Scientist: The target is ribosomal protein S18 acetylase RimI-like enzyme: MSRPQVLVRRIDSSQTPSLAPLWLAQRVESGTSAEAAERALSEGTLEQALARPEVVAFLATTDAGEAVGYAVLTDTTGAVFSDAPSVGLDQLFVATAWRRHGVARHLLSAAATYADRSGAEQIVGHVPAGQRDANRFFARLGFTPTTVRRVTTPAALQRRLAAATSGAVSRAPLGSLEQVLLRRRSARGRALREAAGAR

The starting nanobody is: EVQLVESGGGLVQAGGSLRLSCAASGFTVSKYLMGWYRQAPGKQRVVVASIFKSFLTLYPDSVKGRFTISRDNAKNTVYLQMNSLKPEDTAVYYCAKIEPSSNYVGLHWGQGTQVTVSS

Here is the predicted structure of the unmutated complex.
């Protein structure tokens, strides 16, 4: 089998048209109608996202100029509330016909080079827990799980907080939650000091 | 069976204008995303104008305000109006049919038309 000849370059908002067709394909694959995705393009949504100073985008193209994949990063190396300087991998998309041709590897190589030059200690990926193939792919590349994402709605949280304060039937006192949060902050502080040490 | 034939290129002085045409056969241009690409010597082909089924148009900043893509559905033809041309616009210009499905399998290209902008 021949290896694809893929070039990866960084793009910005001045080159939104280079990304737009592949981004449209990704939106449609994720369940958005073509009309809704085109409307978002006309409203400048993609251009505005690419114009944000922390956003870094890479485009993978063939020798013939065909867009075959992209990666979008958020550079949070300057964030003051982070435990470690990091770069988030927000999107990694490869067109279906080009999957298993090394395109993702080329895009991740560009991301790693960027992260290294930015002083990032971590590249942070978001992988849904139920996607075994994606989890296996990232695990082979050395991504390890570090946190569990927990979600609620504002309304549900408000209801639970009101119930917790309203009576003797409260099940989870707020003090115990505060203790958990304090322990996690202390563990995070220790990890930062250890990362700065001779380890 | 899918064919795209570009025409209208040539030599022009800086500040001048050209109109490129792309006659399509084997498909209906209004049903697809269409684009104009250019390739300067030693460089990769890059998009300079796109027109969507909805008539939305997109341009990179390097040509925005100077280039206008349009289509005539009755003639099955796509145009690129290029104004205020600069020497850096010198390239081979290609018309393309773009298929942005979940299986993005590619671009169908014409033969290209040379645009040379002097001085």

Colleague: Every structure and binding outcome here comes from computation, not experiment.

Scientist: Numbering sequentially along each chain, does Phe52→Ser in CDR2 make the binder less effective?

Colleague: Yes, it is predicted to be far less effective. In the parent, Phe52 rests against the target's helical residues Leu24, Glu38 and Leu41. With serine, no reliable binding arrangement emerges, probably because such a small polar group cannot cover that largely nonpolar patch.

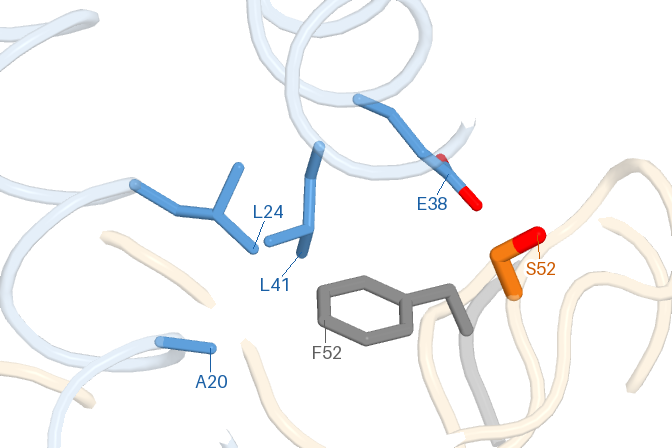
Phe52→Ser near target Leu24, Glu38 and Leu41, with the old side chain gray, the new one orange and target residues blue. Here and below, any dashes link polar atoms that lie close in one sampled model; some don't hold up in repeat predictions, and the text doesn't count them.

Scientist: Can you tell me whether Leu56→Gln/Leu58→Asn damages the interface?

Colleague: Yes, predicted binding suffers badly. In CDR2, Leu56 lies against target Leu41 and Ser42, and Leu58 against target Pro17. The edited binder cannot be placed with confidence. Polar amides plausibly spoil this hydrophobic packing, though neither edit can be blamed individually.

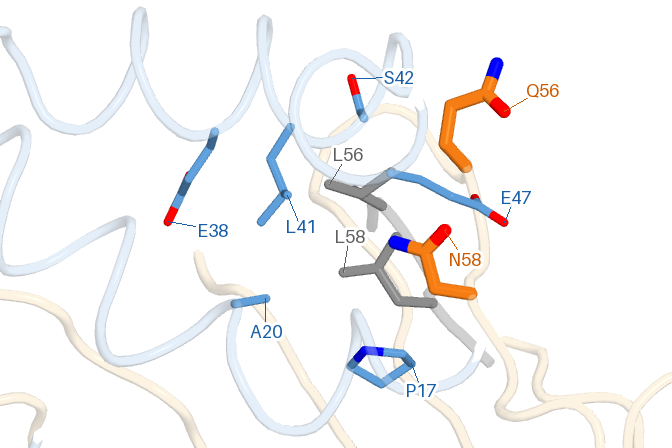
Leu56→Gln/Leu58→Asn beside target Pro17, Leu41 and Ser42.

Scientist: Does Ser101→Val in CDR3 raise, lower or preserve binding?

Colleague: It lowers it in the prediction. Serine only grazes target Ala25, and valine only grazes Ala25 and Val28, while the binder's Ser102 loses its packing against target Glu29. The branched side chain may disturb the loop while burying little in return.

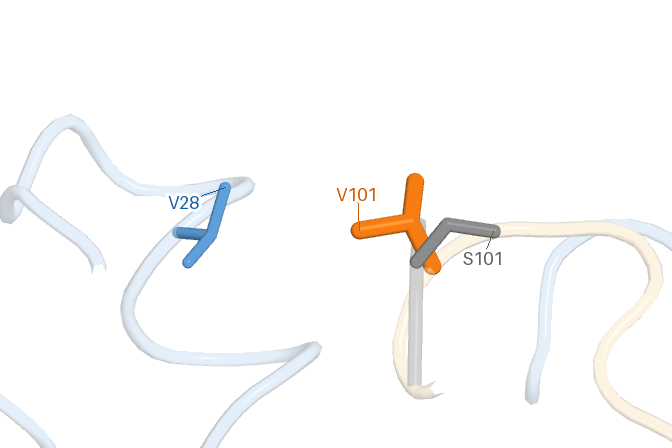
Ser101→Val beside target Val28.

Scientist: Should Ser102→His/Asn103→Phe be considered a gain-of-binding design?

Colleague: No, it is predicted to lose binding. His102 still meets target Glu29 but gives up serine's backbone-to-backbone hydrogen bond with Thr96. Phe103 packs against target Thr96 and Ala97 and bonds to their backbones, where asparagine hardly reaches them, and the binder's Pro60 leaves target Pro17. These mixed changes don't clearly explain the decline.

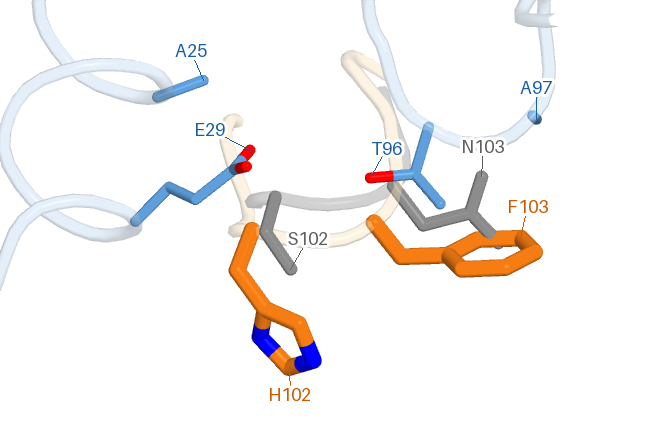
Ser102→His/Asn103→Phe among target Ala25, Glu29, Thr96 and Ala97.

Scientist: Does Phe52→Leu improve recognition of the target?

Colleague: No, predicted recognition worsens sharply, leaving no dependable model of the complex. Leucine is hydrophobic too, so that property alone seems insufficient. The target's Leu24, Glu38 and Leu41 may need the broad, flat ring.

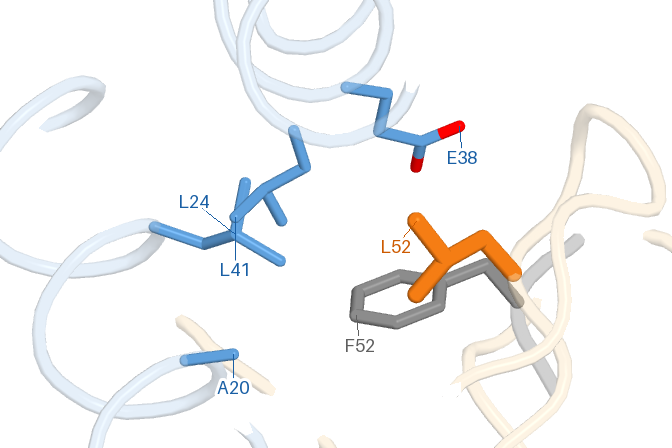
Phe52→Leu with target Ala20, Leu24, Glu38 and Leu41.

Scientist: Compare Asn103→Leu with the parent: which binds more tightly?

Colleague: The parent does, by prediction. Asparagine merely brushes target Thr96 and Ala97, whereas leucine packs against Thr96 and forms backbone hydrogen bonds with both. The added contacts leave the poorer result unexplained.

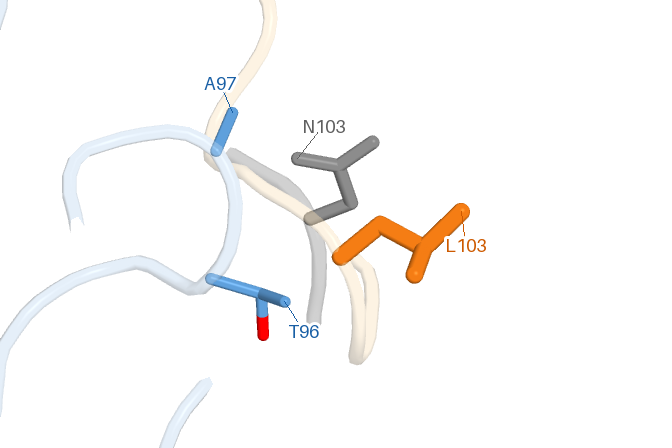
Asn103→Leu next to target Thr96 and Ala97.

Scientist: Does Asn103→Gly render the binder less effective?

Colleague: No, it is predicted to be more effective, and this design becomes the parent. Asparagine's faint contacts give way to hydrogen bonds from glycine's backbone to the backbones of target Ala25 and Thr96. Having no side chain probably lets CDR3 settle between the target's helix and loop. The gain comes even though binder Ser54 loses its hydrogen bond to target Glu38, and binder Pro60 and Ser102 their packing against Pro17 and Glu29, respectively.

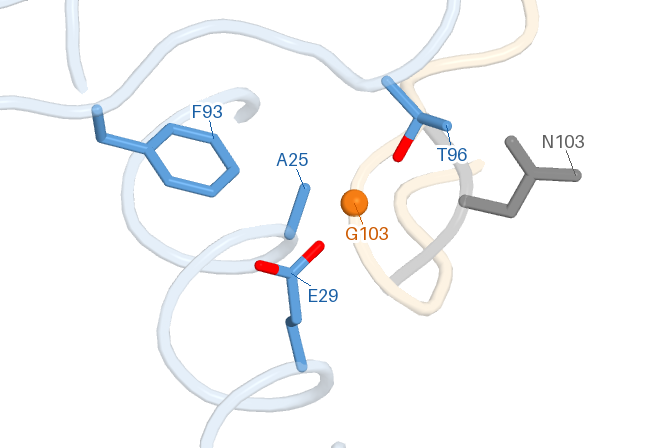
Asn103→Gly near target Ala25, Glu29, Phe93 and Thr96, with the old binder overlaid on the new pose.

Scientist: Would Ser101→Val/Gly103→Leu damage the interface?

Colleague: Yes, binding is expected to suffer greatly. Val101 presses against target Val28, which serine only skims, but Leu103 trades glycine's backbone hydrogen bonds for packing against Thr96. The binder's Ile98, Pro100 and Val105 all lose their hold on target Pro21, suggesting that the added bulk displaces much of CDR3.

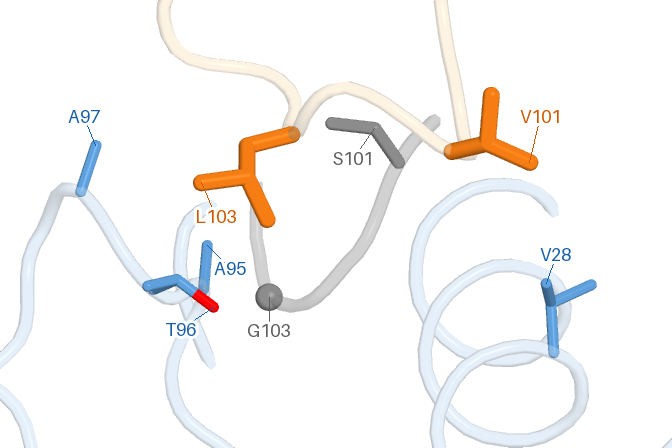
Ser101→Val/Gly103→Leu near target Val28 and Thr96, with the old binder overlaid on the new pose.

Scientist: Does Pro100→Met/Leu107→Asn raise, lower or preserve binding?

Colleague: It raises predicted binding, and both CDR3 edits carry forward. Proline contacts target Pro21, Leu24 and Ala25, while methionine concentrates on Leu24. Asn107 keeps leucine's packing against target Glu66 and adds a backbone hydrogen bond to it, and binder Ser54 regains its bond to target Glu38. Those bonds may help, but the edits' contributions cannot be separated.

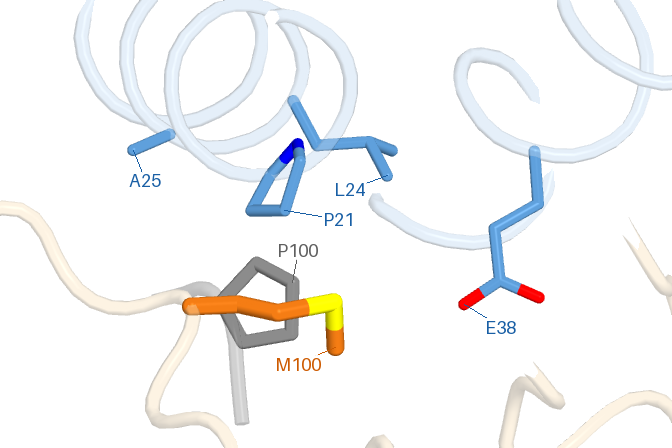
Pro100→Met with target Pro21, Leu24, Ala25 and Glu38.

Scientist: Does Asn107→Tyr count as a gain-of-binding edit?

Colleague: Yes, it gains binding in the prediction and joins the parent. Tyrosine still lies against target Glu66, but exchanges the hydrogen bond there for one to the backbone of Ala67. A ring tipped with a hydroxyl plausibly suits this target loop by offering both packing surface and a polar partner.

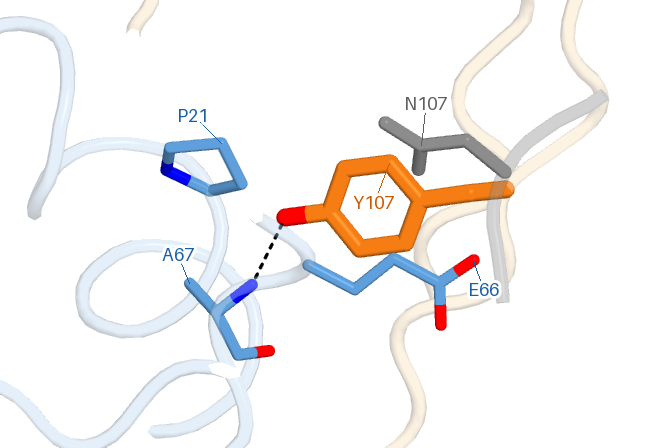
Asn107→Tyr beside target Pro21, Glu66 and Ala67.

Scientist: Which binds more tightly, the Leu56→Met design or the parent?

Colleague: Neither; their predictions look equivalent, so leucine stays. Methionine covers the same target residues, Leu41 and Ser42, which suggests that a similarly sized hydrophobic side chain is enough here.

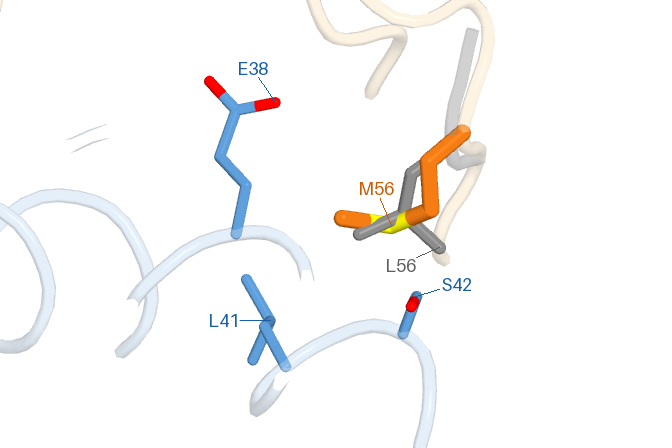
Leu56→Met alongside target Glu38, Leu41 and Ser42.

Scientist: Does Ser102→Ala make the binder less effective?

Colleague: No; it is modelled as about equally effective, and the parent stands. Serine now only skims target Ala25, Val28, Glu29 and Thr96, so its hydroxyl appears dispensable. Alanine fits against Val28 and Glu29 without evident benefit.

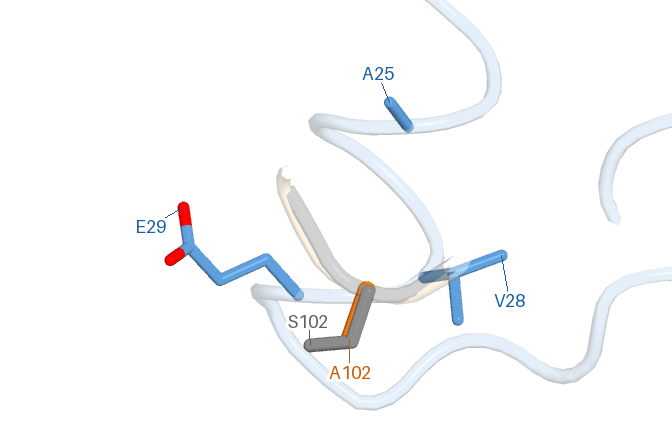
Ser102→Ala near target Ala25, Val28 and Glu29.

Scientist: Can you tell me whether Met100→Trp harms the interface?

Colleague: It doesn't; predicted binding holds. In this parent, methionine meets target Leu24 and Ala25. Tryptophan spreads across Leu24, Val28, Ala34 and Glu38, while binder Ile98 picks up target Pro21 and binder Ser102 picks up Val28. There seems to be room for a large ring, but the wider contact brings no clear advantage, so methionine remains.

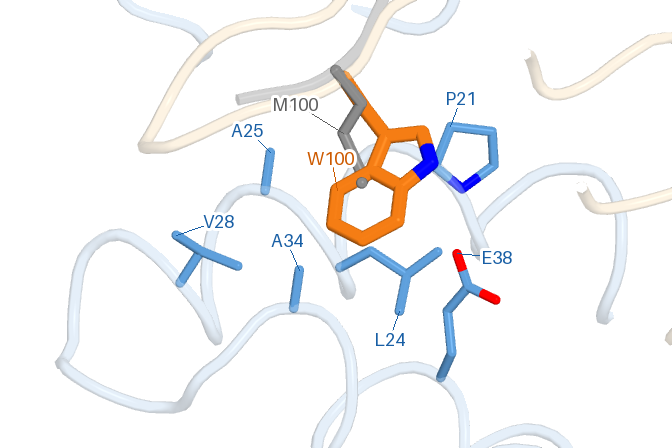
Met100→Trp among target Leu24, Ala25, Val28, Ala34 and Glu38.

Scientist: Is binding raised, lowered or preserved by Phe52→Lys?

Colleague: Predicted binding is lowered drastically, and no convincing bound arrangement remains. Although target Glu38 might look like a partner for lysine, phenylalanine also covers Leu24 and Leu41. Like serine and leucine, lysine lacks the aromatic face that this patch apparently prefers.

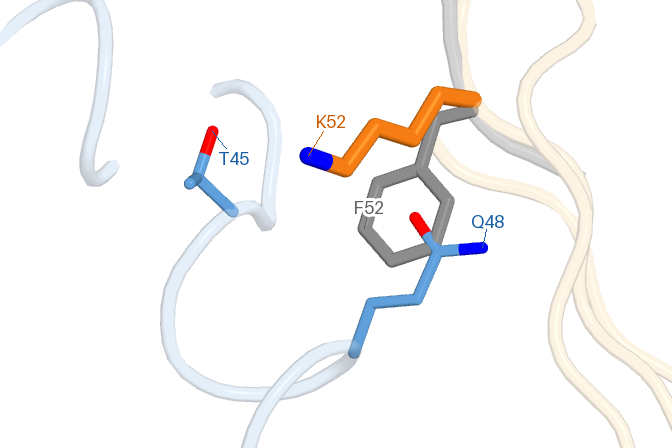
Phe52→Lys with target Thr45 and Gln48, the old binder overlaid on the new pose.

Scientist: Should Thr28→Gly/Tyr107→Trp be considered a gain-of-binding design?

Colleague: No, the computed effect is neutral, and neither edit is kept. The binder's position 28, in CDR1, makes no consistent target contact either way. Trp107 rests against target Glu66 and Ala67, without tyrosine's hydrogen bond to the Ala67 backbone. Broader packing may compensate for that bond.

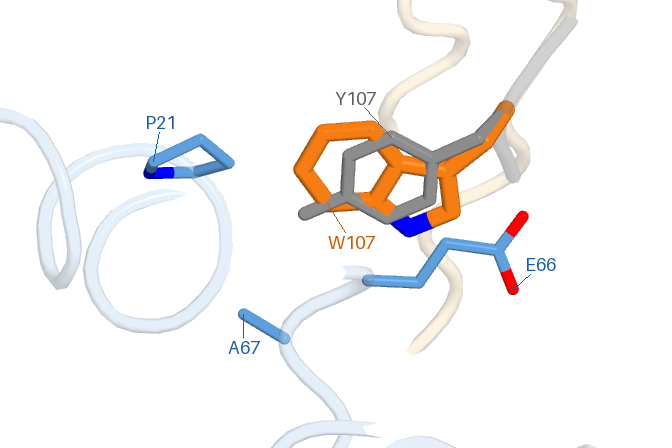
Tyr107→Trp next to target Pro21, Glu66 and Ala67.

Scientist: Does Ser54→Asn/Gly103→Leu confer improved recognition?

Colleague: No, modelled recognition worsens. In CDR2, Ser54 hydrogen-bonds to target Glu38 through its backbone and side chain, whereas asparagine just brushes Glu38, Arg39 and Ser42. Leu103 keeps a hydrogen bond to target Thr96 but loses glycine's bonds with the Ala25 and Thr96 backbones. Either loss could matter, despite binder Ile98 gaining contact with target Pro21.

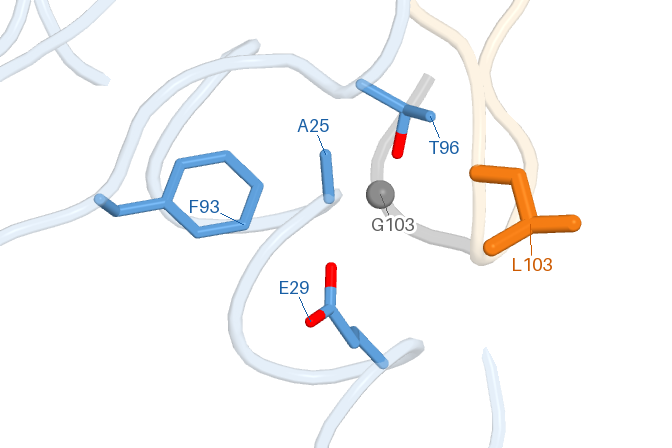
Gly103→Leu amid target Ala25, Glu29, Phe93 and Thr96.

Scientist: Compare Ser101→Asn/Ser102→Lys with the parent: which binds more tightly?

Colleague: Neither is predicted to have a clear edge, so the serines stay. Asn101, like serine, scarcely reaches target Ala25 and Val28. Lys102 turns light contact with target Val28 and Glu29 into packing, but no salt bridge appears. Neighboring opposite charges need not pair up.

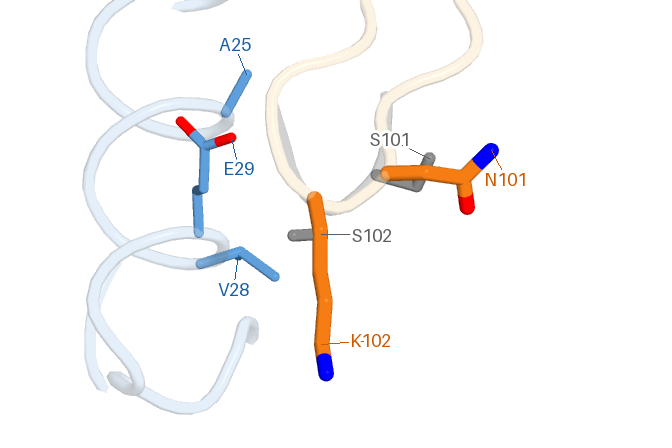
Ser101→Asn/Ser102→Lys beside target Ala25, Val28 and Glu29.

Scientist: Does Tyr59→Met/Gly103→Val render the binder less effective?

Colleague: Yes, much less effective in the prediction. Position 59, in CDR2, only grazes target Pro17 before and after. Val103 loses the bonds with the target's Ala25 and Thr96 backbones, though another to Thr96 persists. Binder Val105 slips off target Pro21, while binder Pro60 gains Pro17. Crowding at 103 would fit the other designs, but an effect of Met59 cannot be excluded.

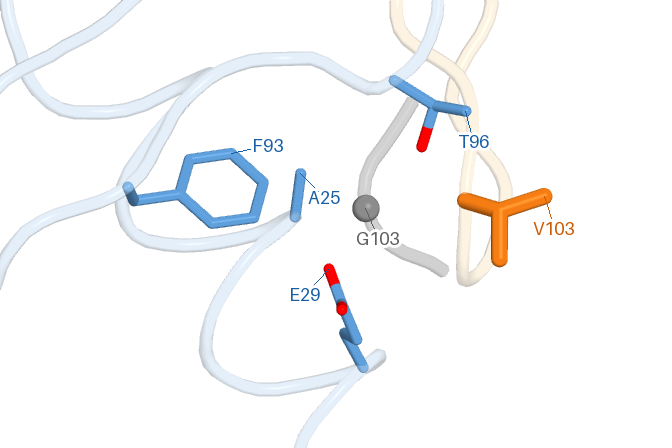
Gly103→Val with target Ala25, Glu29, Phe93 and Thr96.

Scientist: Which design comes out best overall?

Colleague: The one carrying Pro100→Met/Asn103→Gly/Leu107→Tyr relative to the start. It is predicted to bind far better than the starting nanobody, with a confidently modelled interface.

Its sequence is: EVQLVESGGGLVQAGGSLRLSCAASGFTVSKYLMGWYRQAPGKQRVVVASIFKSFLTLYPDSVKGRFTISRDNAKNTVYLQMNSLKPEDTAVYYCAKIEMSSGYVGYHWGQGTQVTVSS

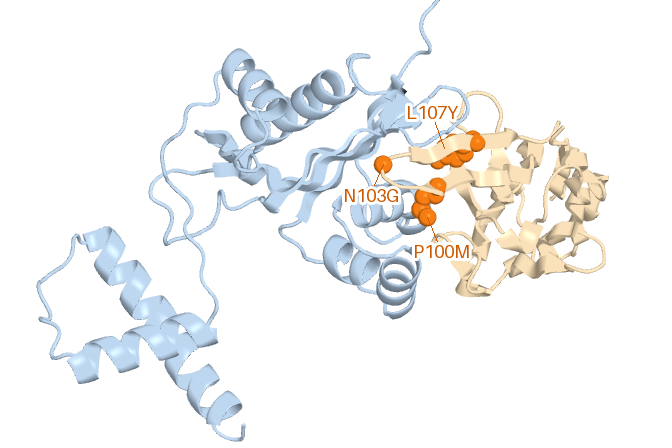
The whole final complex, with the target pale blue, the binder pale orange and side chains that differ from the start as orange spheres.

Scientist: So what does this target want from a binder?

Colleague: In CDR2, the predictions favor phenylalanine at 52 against target Leu24, Glu38 and Leu41, supported by leucine or methionine at 56 and leucine at 58, covering Leu41, Ser42 and Pro17. Binder Ser54 adds hydrogen bonds to Glu38, although no design isolates its contribution or that of Leu58.

In CDR3, they favor glycine at 103, whose backbone links target Ala25 and Thr96. Methionine or tryptophan suits position 100 against target Leu24, and tyrosine or apparently tryptophan suits 107 along target Glu66 and Ala67.

Unedited binder residues complete the modelled interface. Leu33 and Val105 meet target Pro21, and Val47 meets Pro17 and Ser18. Framework residues Gln44, Asp61 and Trp109 hydrogen-bond to target Thr61, Ser14 and Glu66, respectively, and Lys64 forms a salt bridge with target Glu47.

The predictions disfavor serine, leucine or lysine at binder position 52, polar amides at 56 and 58 together, and every side chain tried at 103. Positions 101 and 102 are more forgiving, though both designs with valine at 101 fare worse. Extra contacts alone do not ensure better predicted binding: the favored combination is hydrophobic cover on the target's helices with room for the CDR3 backbone to come close.